The target was the ATP-binding protein of an ABC transporter from Peptoniphilaceae.

Target sequence: MQMKLEVENLTKYFDDKLIFKNVTFSVKDSERLAIIGKSGSGKTTLIKIIMGLTNSNSGKIIFDTPPEFSVVFQENLLFEERTVYENLIFCCEIDKTTALKLLSELELEDYINTKVKALSGGMKRRIAILRAIVKRGNIFIFDEAIREVDGYTANLIISFLNKRLKNAPLIYITHDESEIEKLNFDKIIKL

Starting minibinder sequence: MSEELFEELRELGRRSRIPDPGAFLLAIMYALEDAAEEVRRRRGEKEVTEEIEEEAKEEVARRLAKRYGLSEEMVRAYIEIYEEFLR

Backbone model:
Amino acid sequence: MQMKLEVENLTKYFDDKLIFKNVTFSVKDSERLAIIGKSGSGKTTLIKIIMGLTNSNSGKIIFDTPPEFSVVFQENLLFEERTVYENLIFCCEIDKTTALKLLSELELEDYINTKVKALSGGMKRRIAILRAIVKRGNIFIFDEAIREVDGYTANLIISFLNKRLKNAPLIYITHDESEIEKLNFDKIIKL
Amino acid sequence: MSEELFEELRELGRRSRIPDPGAFLLAIMYALEDAAEEVRRRRGEKEVTEEIEEEAKEEVARRLAKRYGLSEEMVRAYIEIYEEFLR
């Protein structure tokens, strides 16, 4: 089943302050959409509306099939007192052999039994990304997924995503336009 | 997080239409923050009080249950988990 998201003339006010107006786009199949916006431009609000967490003032959001989101937020929201493996199996049933293979692609195979609280911020980010990939939804939303990681780590993540993000649309949100060149985006919009 | 609560979360995730129970907890975090501010403004209060937070939880429970085809009780369970483990 193919996924298509259509967003038509979406407008949001917070009190009397305009957050965004007439936002229109679509993303389907394996398309990658970049949404660029400065801090305060309404990126998080747009994500919330797409996920059904808050209402727009006007406009439409249409999914061809019931959405099953796989998301990476700015906050990692990992169970810090649980191991890497326990965090991965929280959302799905994967065996340790599969988990080790995926972890090795992110250079984290030695940490599968390590509690997340002992990991660096860059390691936690990679685990959060892996968690979203192992619980494979039919639409992906990544909010600042490679922010504040060094160039080597960013390239690991990009290579991993290019290999593993197939057959579902991706919405990638960033304030940093330089990230656009690192992933092959089919569509780019500015808020 | 106790072992019993961890397994309960996994079971709820398997039965839910939500593909990522951890991401659903984040979604709840955002919904609670927004609803609390909406309730605060509606009441004309300067700060989010405990009473405002309780009203916000009920609003979020109804809204997300309807949106995702879940029971309000299931959403309330996730709200309790968020408050005890992810805050």
């Amino acid at each position: 089943m193919q996924m298509k998201l259509e967003v038509e003339n979406l407008t949001k006010y917070f009190d009397d302050k305009l957050i965004f107006k007439n936002v229109t786009f679509s993303v389907k199949d394996s398309e990658r959409l970049a949404i660029i916006g400065k801090s305060g431009s309404g990126k998080t609000t747009l994500i919330k509306i797409i996920m059904g967490l808050t209402n727009s003032n006007s406009g439409k959001i249409i999914f061809d099939t019931p959405p099953e989101f796989s998301v990476v937020f700015q906050e990692n929201l990992l169970f810090e007192e649980r191991t890497v493996y326990e965090n991965l199996i929280f959302c799905c049933e994967i065996d340790k052999t599969t988990a080790l293979k995926l972890l090795s692609e992110l250079e984290l195979e030695d940490y599968i039994n390590t509690k997340v609280k002992a990991l660096s911020g860059g390691m936690k980010r990679r685990i959060a990304i892996l968690r979203a990939i192992v619980k494979r939804g039919n639409i992906f939303i990544f909010d600042e997924a490679i922010r504040e990681v060094d160039g080597y780590t960013a390239n690991l993540i990009i290579s991993f995503l290019n290999k593993r993000l197939k057959n579902a649309p991706l919405i990638y949100i960033t304030h940093d336009e330089s990230e656009i060149e690192k992933l092959n985006f089919d569509k780019i919009i500015k808020l | 997080m106790s072992e019993e609560l961890f397994e309960e979360l996994r079971e709820l995730g398997r039965r839910s239409r939500i593909p990522d129970p951890g991401a659903f907890l984040l979604a709840i975090m955002y919904a609670l923050e927004d609803a609390a501010e909406e309730v605060r403004r509606r009441r004309g209060e300067k700060e989010v009080t405990e009473e405002i937070e309780e009203e916000a939880k009920e609003e979020v429970a109804r809204r997300l249950a309807k949106r995702y085809g879940l029971s309000e009780e299931m959403v309330r369970a996730y709200i309790e988990i968020y408050e005890e483990f992810l805050r």

All structures were predicted, and every binding outcome was computed from them rather than measured.

In the first step, the binder bearing phenylalanine in place of Tyr68, in helix 3, was predicted to bind about as well as the starting design. The starting design had no reliable placement on the target, whereas Phe68 was modelled against target Leu53. This nonpolar contact brought no clear advantage, and the starting design remained the running best.

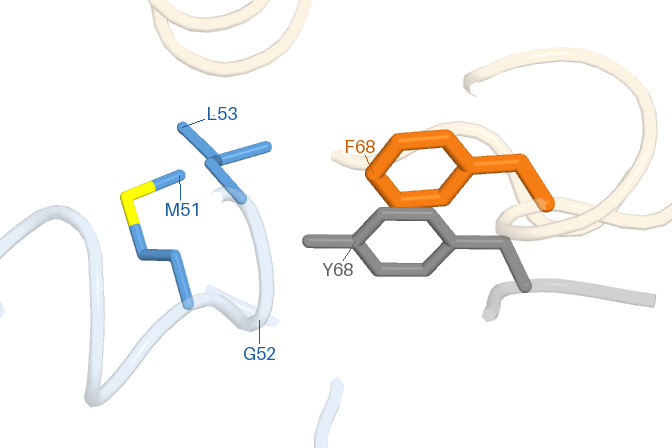
Phenylalanine (orange) in place of binder Tyr68 (gray), with target Met51, Gly52 and Leu53 (blue). These views use one predicted model apiece and draw its polar contacts as dashes; the text goes by what most predictions agree on, which may be fewer bonds.

Phenylalanine in place of Leu9, in helix 1, was computed to be roughly neutral for binding. The new ring lay against target Phe90, but this aromatic pairing apparently added little, and leucine stayed.

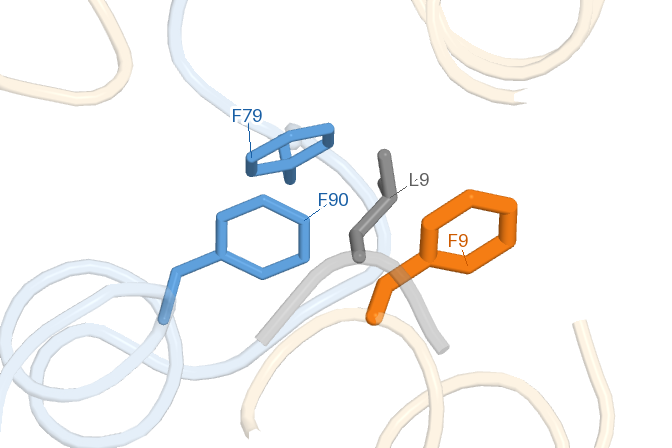
Phenylalanine in place of binder Leu9, with target Phe79 and Phe90.

With glutamine in place of Arg63, in helix 3, the binder was expected to bind about equally well. The mutation removed a positive charge, but neither version settled into a dependable pose, and it was not kept.

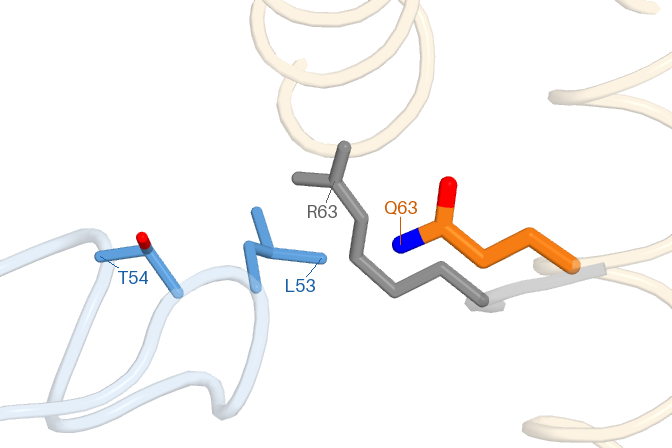
Glutamine in place of binder Arg63, with target Leu53 and Thr54.

For the variant with arginine in place of Met1, methionine in place of Phe6, lysine in place of Arg10 and aspartate in place of Gly22, predicted binding was weaker than for the running best. The mutations spanned the amino terminus and the first two helices. Without a trustworthy pose, contacts could not explain the decline.

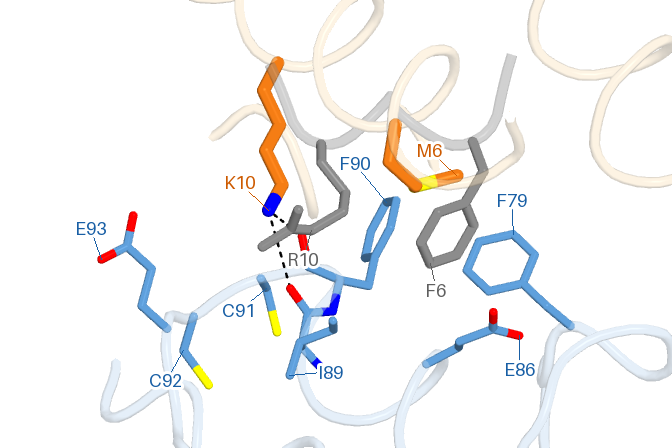
Methionine and lysine in place of binder Phe6 and Arg10, with target Phe79, Ile89, Phe90 and Glu93.

Asparagine in place of Asp34 and leucine in place of Glu38 left the binder weaker in the prediction. Helix 2 lost two negative charges, but its position on the target was uncertain before and after, so the cause remained open.

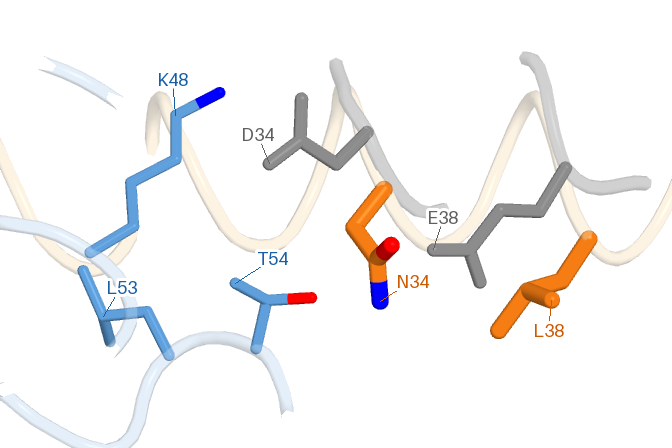
Asparagine and leucine in place of binder Asp34 and Glu38, with target Lys48, Leu53 and Thr54.

The binder bearing lysine in place of Leu9, methionine in place of Leu26, lysine in place of Arg41 and serine in place of Tyr68 was predicted to hold the target less well than the running best. No reliable pose emerged. Losing leucine from helix 1 and a ring from helix 3 may have removed useful nonpolar surface, though no single mutation could be blamed.

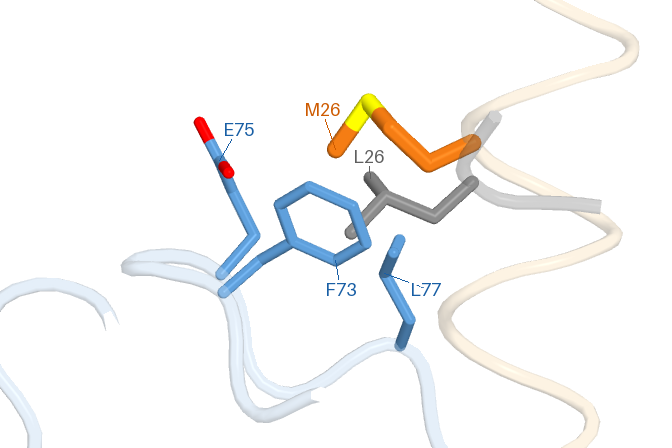
Methionine in place of binder Leu26, with target Phe73, Glu75 and Leu77.

Proline in place of Glu3, isoleucine in place of Asp20, leucine in place of Glu37 and serine in place of Arg67 together made a computed loss for binding. Four charges disappeared from three helices and a loop, but the complex was too uncertain to show which mattered.

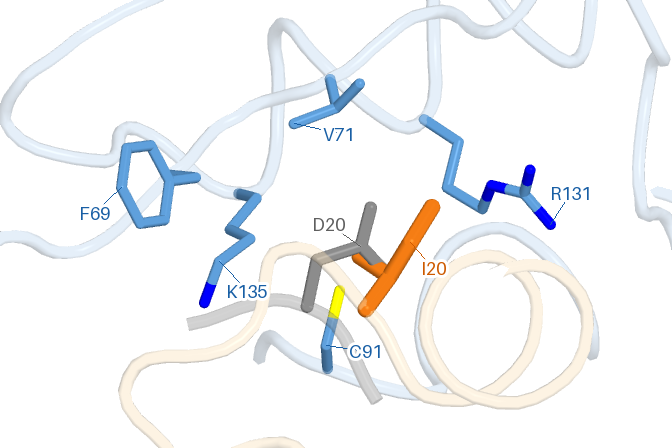
Isoleucine in place of binder Asp20, with target Val71, Cys91, Arg131 and Lys135.

With isoleucine in place of Asp20 as the only mutation, the binder was also expected to bind worse. There were again no dependable contacts to compare, but the loop between helices 1 and 2 seemed to prefer a small acid here to a branched hydrocarbon. The starting design was still the running best.

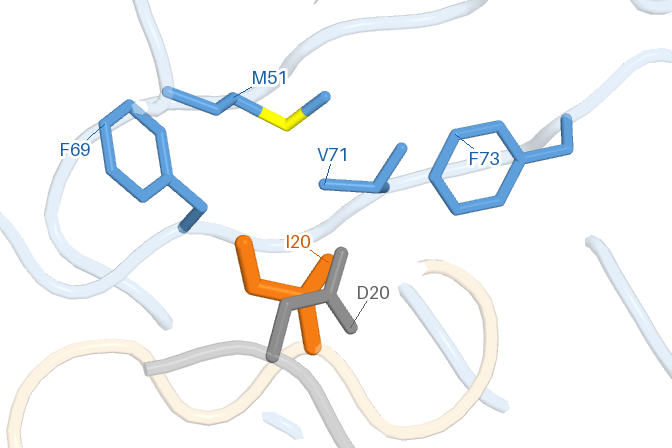
Isoleucine in place of binder Asp20, with the old binder overlaid on the new pose beside target Met51, Phe69, Val71 and Phe73.

For the variant with tyrosine in place of Arg67, in helix 3, predicted binding strength was far higher than for the running best. The binder now took a defined pose, in which Tyr67 hydrogen-bonded to the backbone of target Ile50 and rested on target Met51 and Gly52. Glycine leaves its backbone open to a flat ring, so tyrosine plausibly suited this patch better than a flexible, charged arginine. This variant became the running best.

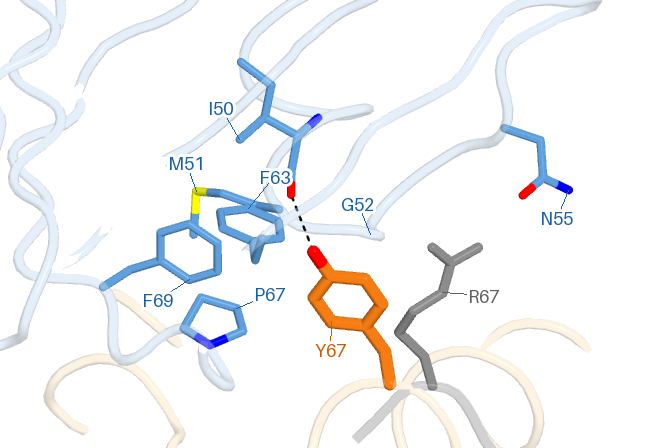
Tyrosine in place of binder Arg67, with target Ile50, Met51 and Gly52.

Tyrosine in place of Phe6, isoleucine in place of Arg10, serine in place of Ala23 and methionine in place of Ala27 left a binder predicted to be far weaker. In helix 1, Phe6 had lain against target Arg82, Glu86, Ile89 and Phe90, whereas Tyr6 only grazed Phe90. Binder Arg10 had touched target Ile89 and Phe90 and hydrogen-bonded to the Ile89 backbone, but Ile10 found no steady partner.

In helix 2, Ser23 lost alanine's faint contacts, and Met27 merely brushed target Met51, Leu53 and Phe73, the latter two having supported Ala27. The pose shifted, and binder Arg14 lost its salt bridge to target Glu93. Larger side chains may have spoiled a close fit, but their effects could not be separated, and all four mutations were dropped.

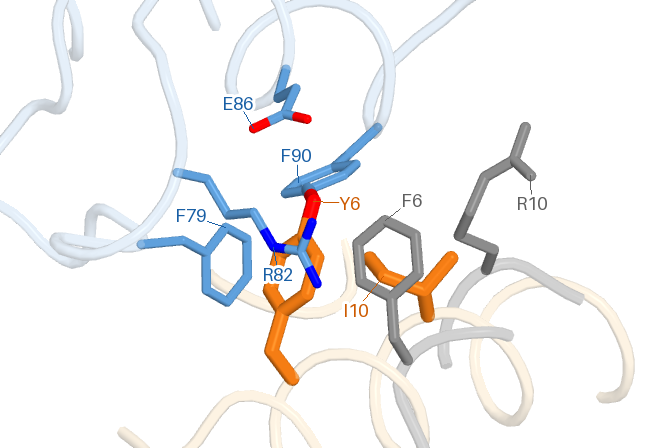
Tyrosine and isoleucine in place of binder Phe6 and Arg10, with the old binder overlaid on the new pose beside target Phe79, Arg82, Glu86 and Phe90.

The binder bearing phenylalanine in place of Arg10, asparagine in place of Arg14, tyrosine in place of Pro19 and tryptophan in place of Asp34 was predicted to bind far worse than the running best. Every new ring found a surface: Phe10 met target Phe90, Tyr19 in the loop traded target Val71 for Glu68, Lys135 and Arg136, and Trp34 met target Phe14, Lys48 and Thr54. However, the hydrogen bond to target Ile89 vanished, as did the salt bridges from Arg14 to target Glu93 and from Asp34 to target Lys48. The added packing apparently could not repay these polar losses, and the set was discarded.

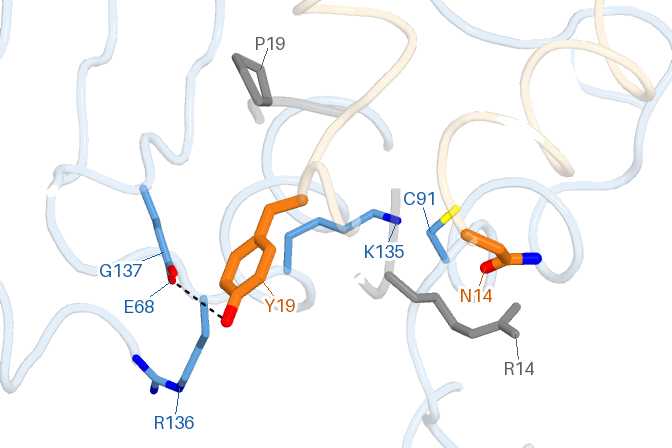
Tyrosine and asparagine in place of binder Pro19 and Arg14, with the old binder overlaid on the new pose beside target Glu68, Lys135 and Arg136.

Aspartate in place of Tyr67, with leucine in place of Phe85, was a large computed loss for binding. Asp67 gave up tyrosine's hydrogen bond and packing, and only skimmed target Gly52 and Asn55. Leu85, in helix 4, preserved the contact with target Phe79 and added a hydrogen bond from its backbone to target Arg82. The pose moved, and binder Glu3 lost its salt bridge to that arginine. The missing tyrosine seemed the likelier cause, although it was not tested alone, and neither mutation was kept.

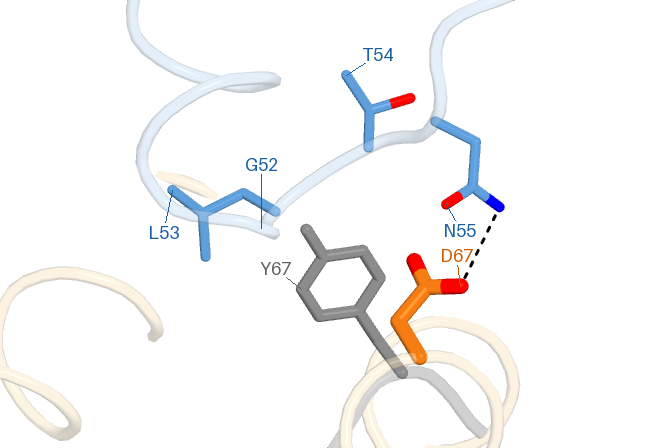
Aspartate in place of binder Tyr67, with the old binder overlaid on the new pose beside target Gly52, Leu53, Thr54 and Asn55.

With leucine in place of Arg10 and tryptophan in place of Tyr68, the binder was expected to bind better. Leu10 stayed against target Phe90 but gave up target Ile89. Trp68 retained the hydrogen bond to the backbone of target Met51 and the contact with target Phe69, while also covering Met51 and Leu53. The broader ring may have buried more of this hydrophobic patch, but neither mutation could claim the gain alone. Both entered the running best.

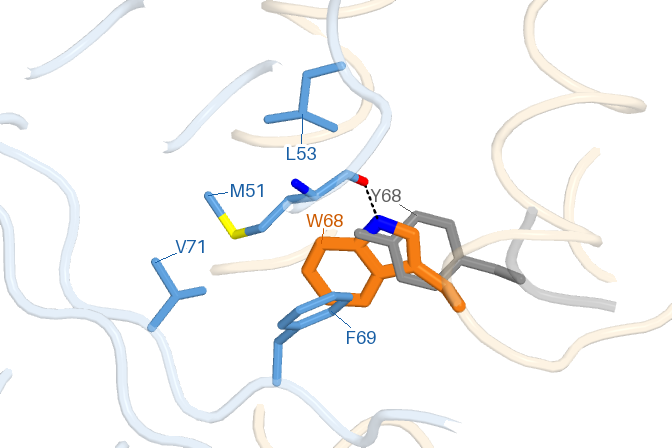
Tryptophan in place of binder Tyr68, with target Met51, Leu53, Phe69 and Val71.

For the variant with arginine in place of Leu10, isoleucine in place of Leu26, tyrosine in place of Trp68 and lysine in place of Glu80, predicted binding strength was higher than for the running best. The restored Arg10 lay on target Phe90 and formed a salt bridge with target Glu93, while Tyr68 kept its hydrogen bond but covered less than tryptophan. Ile26, in helix 2, retained target Phe73 and Leu77 and lost Asn76. Position 80, in helix 4, had no lasting target contact either way. Elsewhere, binder Asp34 paired with target Lys48, and binder Leu64 reached target Leu53.

This variant became the running best. Because it undid both preceding mutations, its advantage over the design carrying only the Tyr67 mutation lay with Ile26, Lys80 or both, though their own contacts did not explain it.

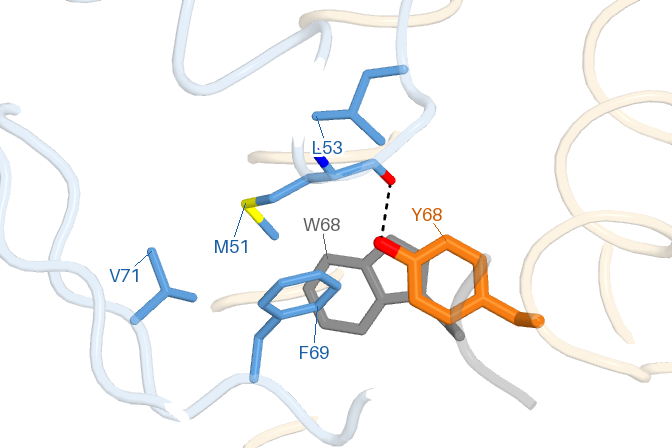
Tyrosine in place of binder Trp68, with target Met51, Leu53, Phe69 and Val71.

Lysine in place of Ala27, in helix 2, left the binder far weaker in the prediction. Alanine had nestled against target Leu53 and Phe73, whereas lysine kept only Leu53. The pose shifted, parting binder Met1 and Phe6 from target Phe79, and binder Glu3 from target Arg82. Together with the earlier methionine variant, this suggested too little room for a long side chain, and alanine stayed.

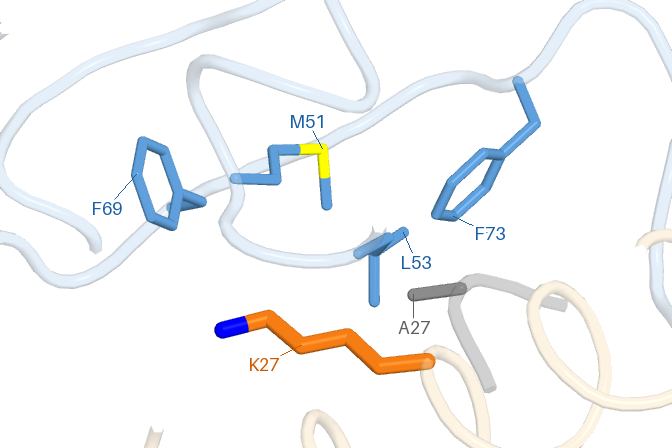
Lysine in place of binder Ala27, with target Met51, Leu53, Phe69 and Phe73.

The best design overall carried isoleucine in place of Leu26, tyrosine in place of Arg67 and lysine in place of Glu80. It had a confidently modelled interface and was predicted to bind far better than the starting design.

Final sequence: MSEELFEELRELGRRSRIPDPGAFLIAIMYALEDAAEEVRRRRGEKEVTEEIEEEAKEEVARRLAKYYGLSEEMVRAYIKIYEEFLR

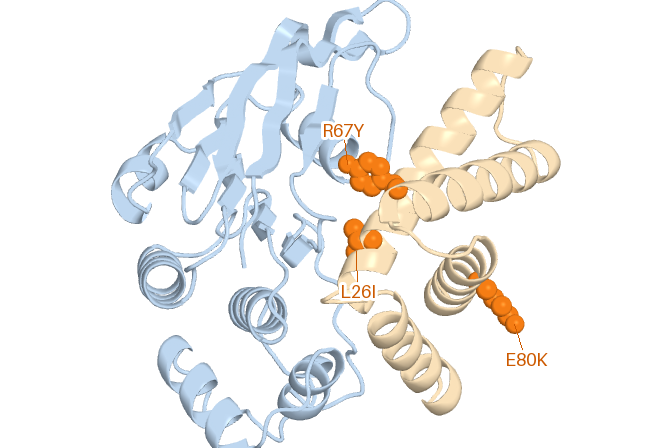
The whole final complex, with the target pale blue, the binder pale orange, and binder Ile26, Tyr67 and Lys80 as orange spheres.

Above all, the predictions favored tyrosine at binder position 67, lying on target Met51 and Gly52 and hydrogen-bonding to the Ile50 backbone. Beside it, position 68 accommodated tyrosine or tryptophan, each bonding to the backbone of target Met51. Helix 2 met target Leu53, Phe73 and Leu77 with aliphatic side chains at 25 and 26, small alanines at 27 and 31, and tyrosine at 30. Binder Phe6 and Leu9 covered target Phe79 and Phe90.

Around this packing, the favored design matched charges: binder Glu3, Asp20 and Asp34 paired with target Arg82, Arg131 and Lys48 respectively, binder Arg10 and Arg14 with target Glu93, and binder Arg41 with target Asp15. Most of these pairs were never tested singly. The predictions argued against a charged residue at binder position 67, a long side chain at 27, isoleucine at 20, and giving up several polar links at once for aromatic bulk.